# Fitting a nanobody to a cold shock domain

A surface that mixes aromatic rings with polar and charged groups asks two things of a binder: cover the rings, and replace the hydrogen bonds that polar groups lose when water leaves. This site on a cold shock domain-containing protein from a Bdellovibrionales bacterium posed both problems.

The target: MALGRVKCFYSQQGYGFIEQNDGRPVYFHYTAWSEGGIPDRSIEGVDVDFDLLETSRGPEATNIRPLGRSGP

The starting nanobody: QVQLQESGGGLVQPGGSLRLSCIASGRTFNDYAVGWFRQVPGKERTFVSGINEDGSKTYYVNSVKGRFTISRDRAKNTVYLQMNSLKPEDTAVYYCAADRKRFPGDYWGQGTQVTVSS

Backbone model:
């Protein structure tokens, strides 16, 4: 389980990136958003936890859950 | 390779309903997540709704939740978008896209026009 903040969601294509505390982007597809989620631009800036998968193309997030607190 | 074809668009009055279909040709359509996107002239295309491969999880943007329902019939290689309580702001070209959860969608349809006007 990893922590991060949604950096961006590209609504044109249905994917985005989460930024961890080291600044590295973690890719996510909209289907990685937790069951019942609302994957639109309003999720940008939301703190999340997620499962980190190491793939041949880089880190990828699954089971993304909002933490219930936005910022600080 | 997968080819997608949207249908079911048209002109409808506010409060009306339409059902869009996204029909695929290709052997592995059921291995793909499918999303509906819409584009208003002069604006970027935006995600509307999606469904995972086996149909067990569905996704909606806030502006359509409760009015639109996505579903899939795996035997017919088809994904549907039932659009109820249509509003003028739903007017757009609607596209379906299929992908295996990689970067931009692997396959896109050519779009179907939905116009909601009194």
């Amino acid at each position: 389980m990893a922590l991060g903040r949604v950096k961006c969601f590209y609504s044109q294509q249905g994917y985005g990136f989460i930024e961890q505390n080291d600044g590295r982007p973690v890719y996510f597809h909209y289907t990685a958003w937790s069951e019942g989620g609302i994957p639109d631009r309003s999720i940008e800036g939301v703190d999340v936890d997620f499962d980190l998968l190491e793939t041949s193309r880089g880190p990828e997030a699954t089971n993304i859950r909002p933490l219930g607190r936005s910022g600080p | 390779q997968v080819q997608l074809q949207e249908s079911g668009g048209g002109l409808v009055q506010p409060g009306g309903s339409l059902r869009l279909s996204c029909i695929a040709s290709g052997r592995t359509f059921n291995d793909y997540a499918v999303g509906w996107f819409r584009q208003v002239p002069g604006k970027e295309r935006t995600f509307v709704s999606g469904i995972n491969e086996d149909g067990s999880k569905t996704y909606y943007v806030n502006s359509v939740k409760g009015r639109f329902t996505i579903s899939r019939d795996r035997a017919k290689n088809t994904v549907y978008l039932q659009m109820n309580s249509l509003k003028p702001e739903d007017t757009a070209v609607y596209y379906c896209a299929a992908d295996r959860k990689r970067f931009p969608g692997d396959y896109w349809g050519q779009g179907t026009q939905v116009t909601v006007s009194s």

All structures and binding outcomes here were computed, and none was measured. A script chose mutations in the binder, applying them to the best design so far, called the template. Numbering runs sequentially along each chain rather than by an antibody scheme.

## p.Phe103Gly

Binder Phe103, in the CDR3 loop, rested against target Tyr27. With glycine there, the predicted complex was far looser than the template's. No reliable pose emerged, probably because glycine removed the ring and made the loop more flexible.

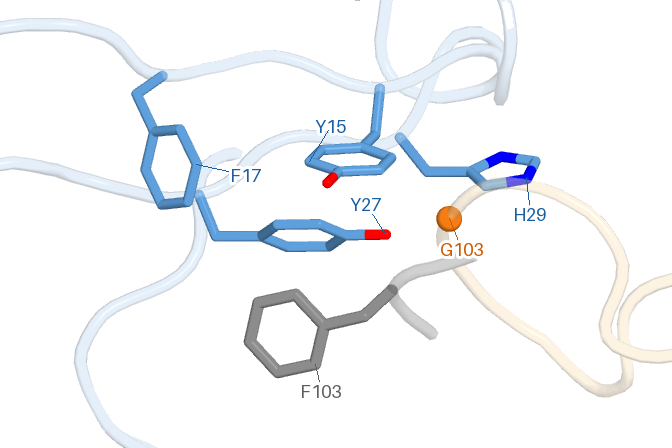
p.Phe103Gly on the template's pose, with the old residue gray, the new orange, and target Tyr15, Phe17, Tyr27 and His29 blue. These views use one predicted model apiece and draw its polar contacts as dashes; a bond that most other predictions lack is treated as absent in the text.

## p.Asp99Trp, p.Lys101Pro and p.Pro104Glu

In CDR3, Asp99 hydrogen-bonded to target His29, Lys101 touched target His29 and Thr31, and Pro104 met target Gln13 and Tyr15. Carrying all three mutations, the binder was expected to attach far less firmly. Its placement was uncertain. A lost hydrogen bond or relocated proline could have mattered, but the effects were inseparable.

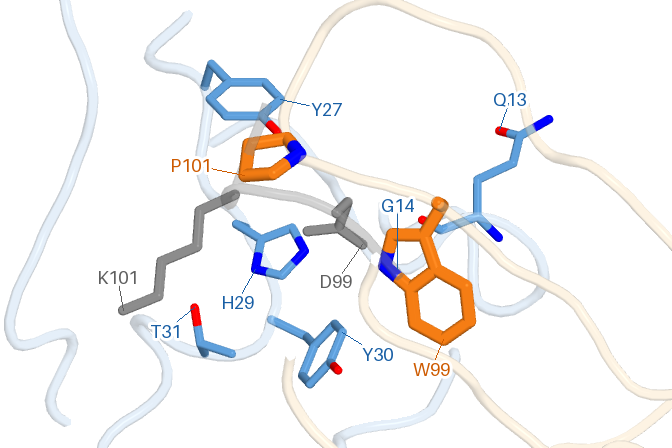
p.Lys101Pro and p.Asp99Trp near target Gln13, His29 and Thr31.

## p.Ile51Pro

Binder Ile51, in CDR2, only grazed target Tyr30. For proline, the model expected binding to fall steeply. That slight contact did not explain the loss, though proline, lacking a backbone NH, may have disturbed the fold.

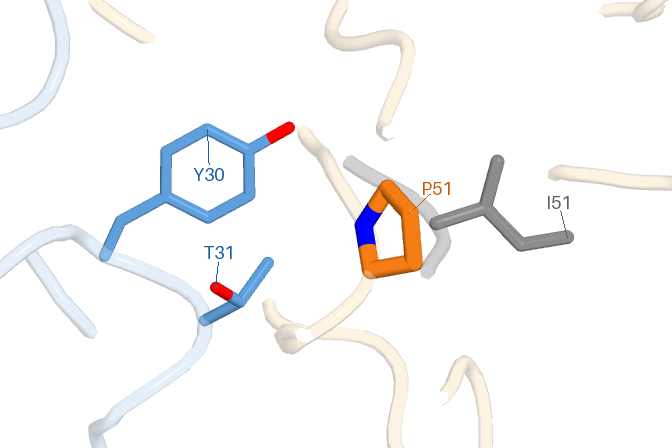
p.Ile51Pro on the template's pose, beside target Tyr30 and Thr31.

## p.Phe103Trp

This design enlarged the binder ring that lay against target Tyr27. Against the template, it won on predicted affinity and was carried forward. Trp103 leaned on target Arg57, while binder Lys101 lost its contacts with target His29 and Thr31. The broad indole plausibly suited arginine's flat, positively charged end.

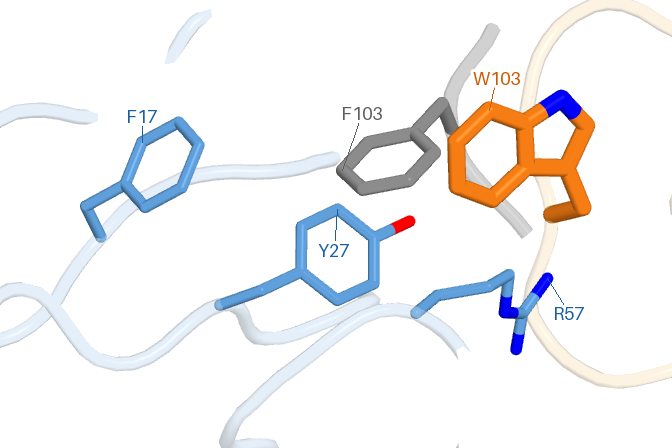
p.Phe103Trp with target Phe17, Tyr27 and Arg57.

## p.Arg102Ser

In the new template, binder Arg102 formed a salt bridge with target Glu60, touched target His29 and hydrogen-bonded through its backbone to target Tyr27. The modelled complex with serine was much looser. It had no dependable pose, suggesting that this template relied on arginine's reach and charge.

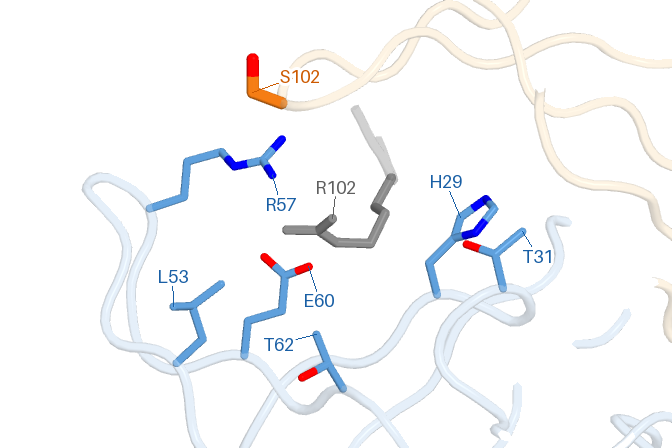
p.Arg102Ser on the template's pose, near target His29, Thr31 and Glu60.

## p.Gly35Phe

Binder Gly35, in CDR1, made a backbone hydrogen bond to target Tyr30. Carrying phenylalanine, the binder was predicted to hold much less firmly. No clear arrangement appeared, perhaps because the ring crowded that close approach.

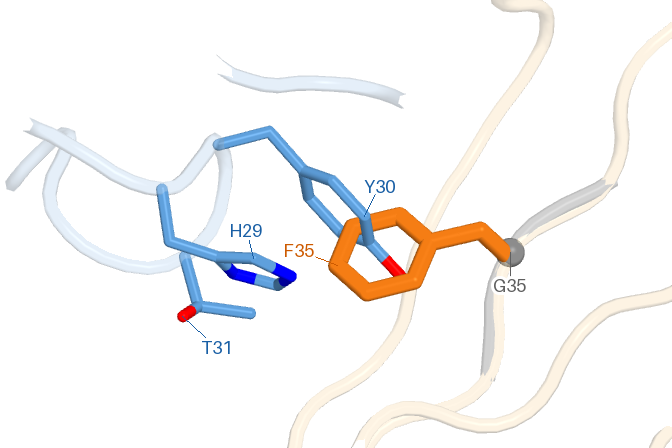
p.Gly35Phe on the template's pose, beside target His29, Tyr30 and Thr31.

## p.Trp103Gln

Glutamine replaced the binder tryptophan lying against target Arg57. The model expected binding to drop sharply. New contacts were unresolved, but a flexible amide probably could not replace a broad aromatic face.

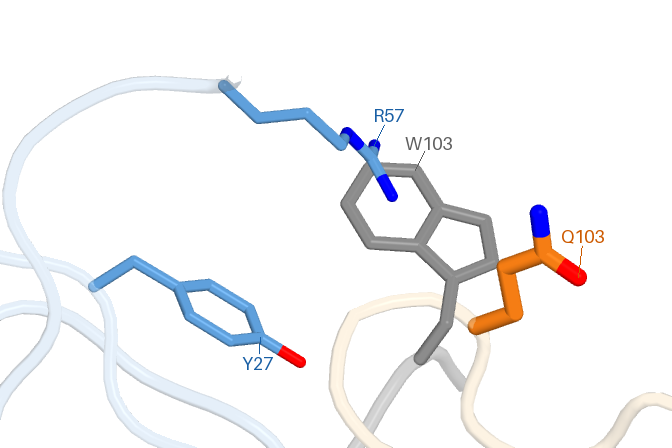
p.Trp103Gln with target Tyr27 and Arg57.

## p.Ala33Arg, p.Lys101Tyr and p.Trp103Ala

Binder Ala33 brushed target His29, Tyr30 and Thr31, while the binder's Lys101 backbone and Trp103 ring engaged target Arg57. This variant lost heavily on computed affinity and could not be placed reliably. Removing the indole was a plausible cause, though either bulky addition could have contributed.

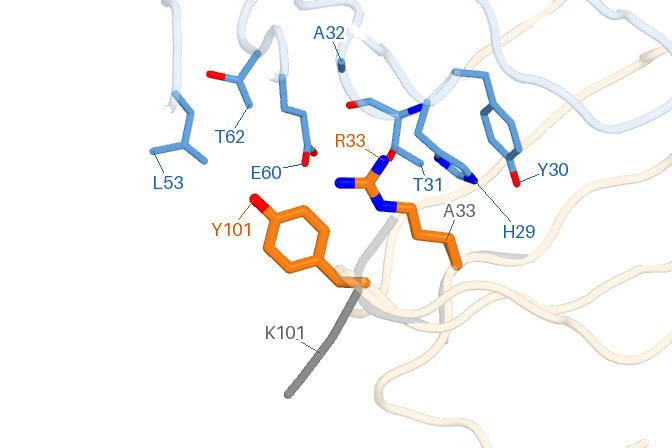
p.Lys101Tyr and p.Ala33Arg on the template's pose, near target His29, Thr31 and Glu60.

## p.Gly50Ser

Binder Gly50, in CDR2, lightly touched target Tyr30. With serine, the complex was predicted to be far looser. Its geometry was unsettled, and even a small side chain may have been too much beside that tyrosine.

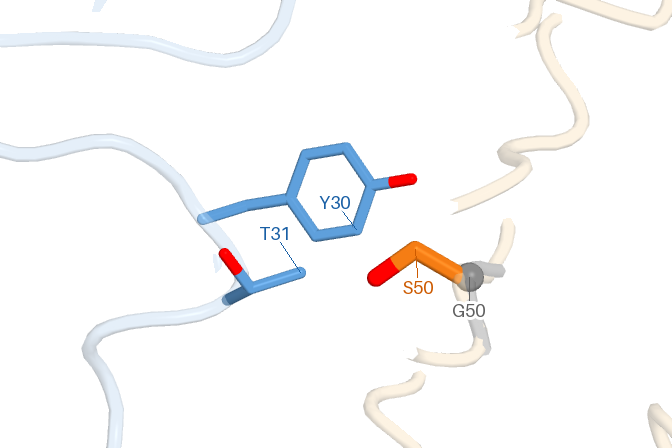
p.Gly50Ser on the template's pose, beside target Tyr30 and Thr31.

## p.Arg102Lys

Lysine kept the positive charge that binder Arg102 offered target Glu60. Carrying it, the binder was expected to attach far more weakly. No trustworthy pose emerged, so charge alone apparently could not substitute for arginine's shape and hydrogen bonding.

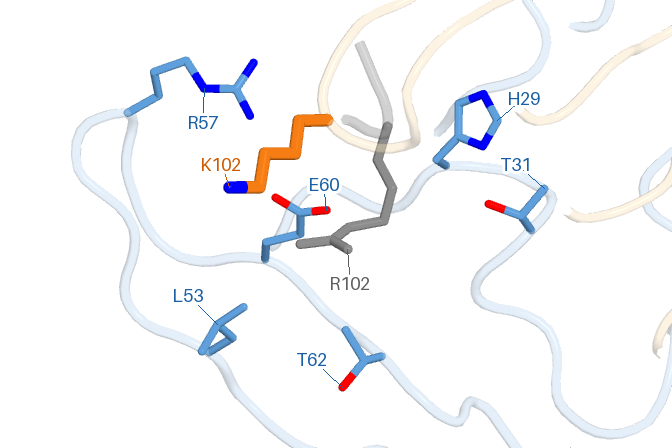
p.Arg102Lys near target His29, Arg57 and Glu60.

## p.Gly35Trp

Tryptophan replaced the binder glycine whose backbone bonded to target Tyr30. The model expected binding to fall a long way and found no convincing fit. As with phenylalanine, crowding seemed likely.

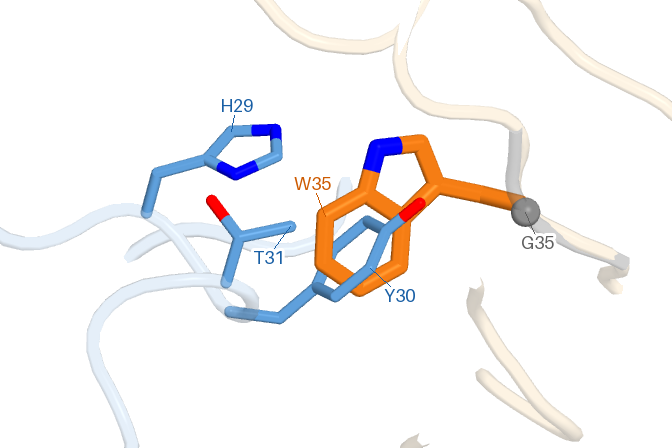
p.Gly35Trp on the template's pose, beside target His29, Tyr30 and Thr31.

## p.Arg102Tyr

This design put a ring where binder Arg102 met target His29 and Glu60. Against the template, it lost badly on predicted affinity. Its contacts were uncertain, but aromatic bulk apparently did not compensate for the salt bridge.

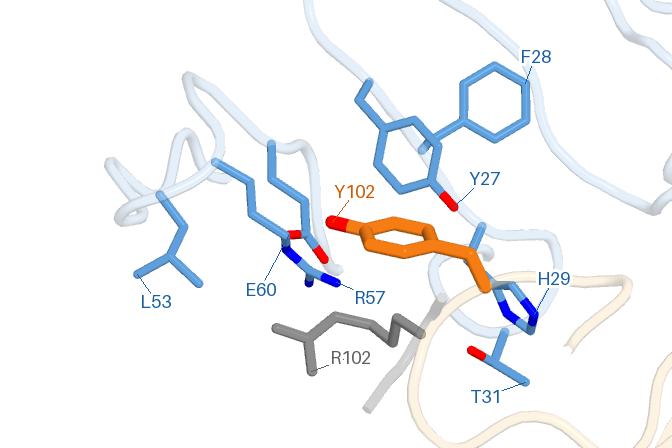
p.Arg102Tyr on the template's pose, near target Tyr27, His29 and Glu60.

## p.Tyr59Met

Binder Tyr59, in CDR2, nestled against target Tyr30, Thr31 and Trp33, hydrogen-bonding to the threonine's backbone. The computed complex bearing methionine was much looser. It lacked a clear pose, plausibly because methionine offered neither a ring nor a side-chain hydrogen bond donor.

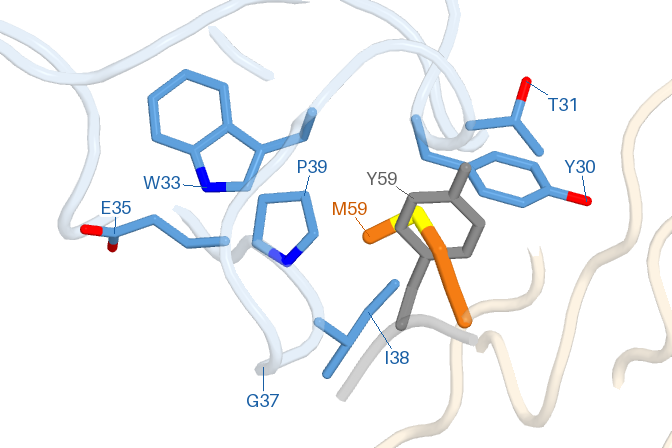
p.Tyr59Met among target Tyr30, Thr31, Trp33 and Pro39.

## p.Gly50Val, p.Thr58Ser and p.Arg102Glu

Binder Gly50 and Thr58 skimmed target Tyr30 and Gly36 respectively, and binder Arg102 paired with target Glu60. With these mutations, the binder was predicted to attach far less firmly. No pose was credible. Crowding by valine and repulsion between glutamates were both possible causes.

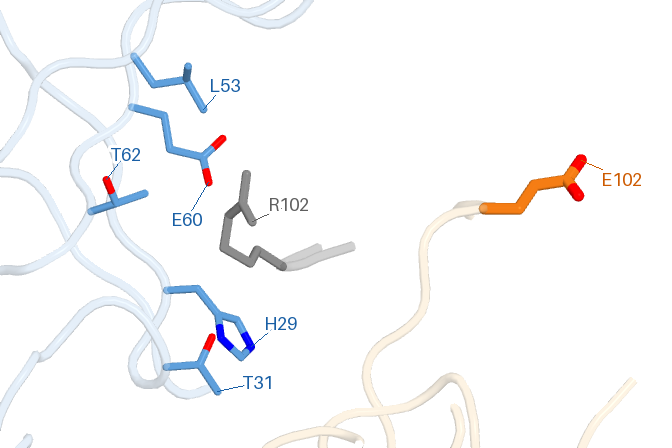
p.Arg102Glu on the template's pose, near target His29, Thr31 and Glu60.

## p.Gly35Tyr, p.Thr58Tyr and p.Trp103Gln

Binder Gly35 bonded to target Tyr30, Thr58 grazed target Gly36, and Trp103 covered target Arg57. For this combination, the model expected binding to plunge. Its contacts were unresolved, though the result echoed earlier losses from a ring at binder position 35 or glutamine at 103.

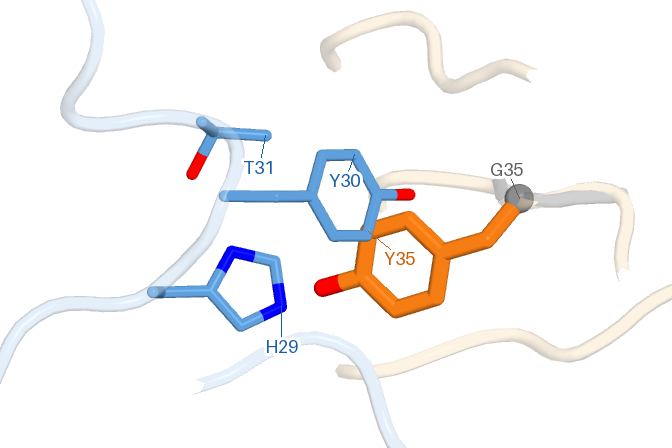
p.Gly35Tyr on the template's pose, beside target His29, Tyr30 and Thr31.

## p.Lys57Ala

Binder Lys57, in CDR2, made only glancing contact with target Ser34 and Asn63. The alanine variant lost by a wide margin on predicted affinity. It had no reliable placement, and the contacts did not explain why.

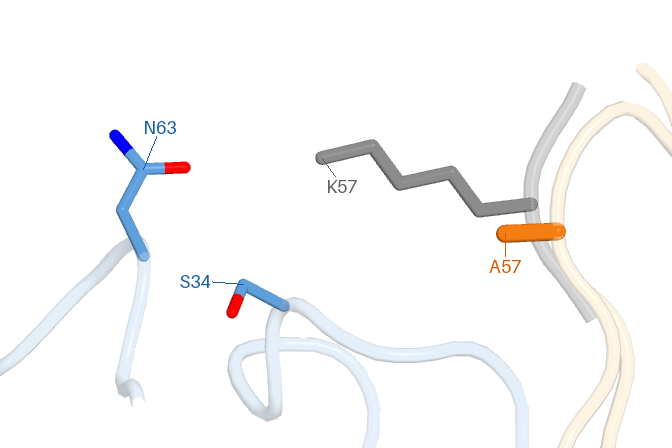
p.Lys57Ala near target Ser34 and Asn63.

## p.Tyr59Trp

Tryptophan replaced the binder tyrosine that touched target Tyr30, Thr31 and Trp33. The predicted complex was tighter, and this design became the template. Trp59 hydrogen-bonded to the backbone of target Tyr30 and Trp33 instead of Thr31, and lay against target Tyr30, Thr31 and Pro39. Unlike methionine, it kept both a ring and a donor, and it probably filled the space better than tyrosine.

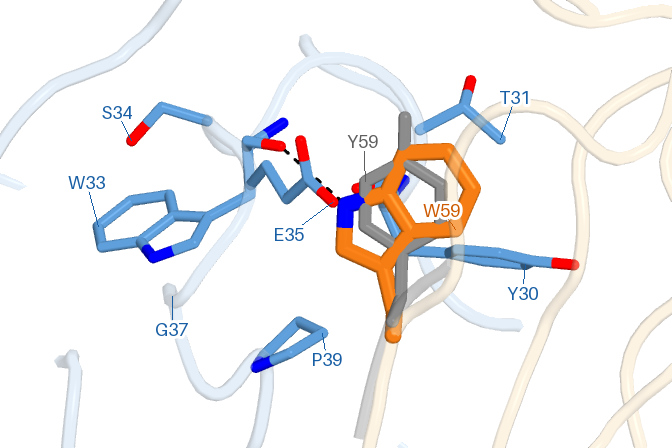
p.Tyr59Trp among target Tyr30, Thr31, Trp33 and Pro39.

## p.Ala33Gln, p.Lys101Asp and p.Arg102Ser

Binder Ala33 now brushed target Tyr30 and Thr31, and binder Lys101 had no consistent partner. Binder Arg102 retained its backbone bond to target Tyr27 and salt bridge to target Glu60. Carrying these mutations, the binder was expected to attach more firmly, and all three entered the template.

Gln33 pressed against target Thr31, and the Asp101 backbone hydrogen-bonded to target Arg57. Ser102 kept the backbone bond, touched target His29 and hydrogen-bonded to target Thr31. Elsewhere, binder Glu44 gained a salt bridge with target Arg41.

Alone, p.Arg102Ser had caused a large predicted loss. Here Gln33 may have filled space that arginine vacated, or Asp101 may have suited the nearby positive charge. Trp59 was also present now, so no single mutation could take the credit.

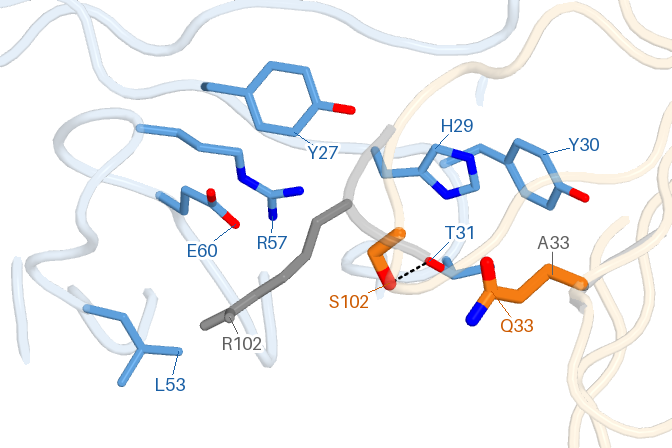
p.Arg102Ser and p.Ala33Gln near target Tyr27, His29, Thr31 and Glu60.

## p.Gly50Lys, p.Lys57Arg and p.Ser102Asp

Binder Gly50 grazed target Tyr30, binder Lys57 had no steady partner, and binder Ser102 engaged target Tyr27, His29 and Thr31. For this design, the model expected binding to fall sharply, so the template stood. No firm pose emerged. Lysine may have crowded target Tyr30, or aspartate may have repelled target Glu60.

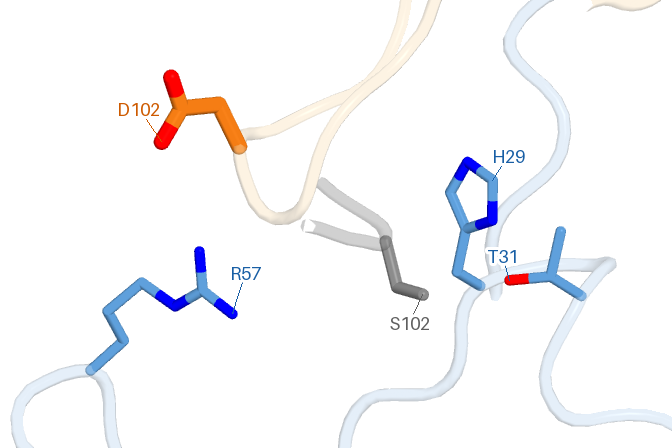
p.Ser102Asp on the template's pose, near target His29, Thr31 and Arg57.

## What the predictions favored

The best design combined p.Ala33Gln, p.Tyr59Trp, p.Lys101Asp, p.Arg102Ser and p.Phe103Trp. Its interface was confidently modelled, and its predicted binding far exceeded the starting nanobody's.

Its sequence: QVQLQESGGGLVQPGGSLRLSCIASGRTFNDYQVGWFRQVPGKERTFVSGINEDGSKTWYVNSVKGRFTISRDRAKNTVYLQMNSLKPEDTAVYYCAADRDSWPGDYWGQGTQVTVSS

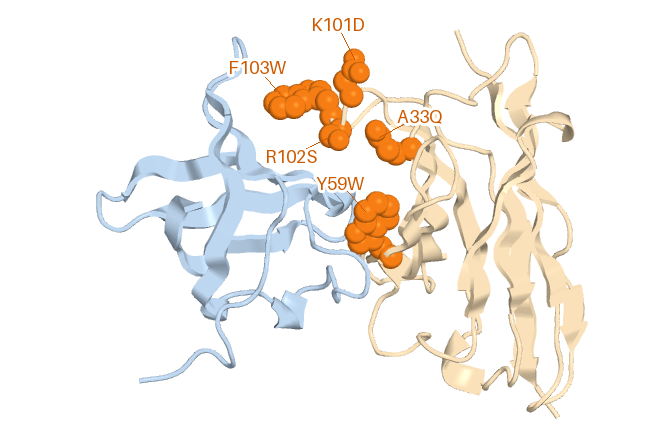
The final complex, with the target pale blue, the binder pale orange and the mutated side chains as orange spheres.

The predictions favored large aromatics at binder positions 59 and 103, with tryptophan the best tried at both. In the final complex, Trp59 met target Tyr30, Thr31, Trp33 and Pro39, while Trp103 met target Tyr27 and Arg57. Around target His29, Thr31 and Arg57, they favored polar partners: binder Asp99 with Gln33, Asp101 and Ser102 as a set. In an earlier template, arginine at 102 beat every single replacement tried.

The binder's framework also carried contacts, though no mutation tested them. Phe37 covered target Gln12 through Gly14, Phe47 met target Tyr30 and Pro39, Arg45 bonded to the target Gln12 backbone, and Glu44 paired with target Arg41.

The predictions argued against proline at binder position 51, alanine at 57 and losing the ring at 59 or 103. Acidic residues at 102 appeared only in losing combinations. Beside target Tyr30, they favored keeping binder Gly35 and Gly50, since every design that added a side chain at either fared far worse.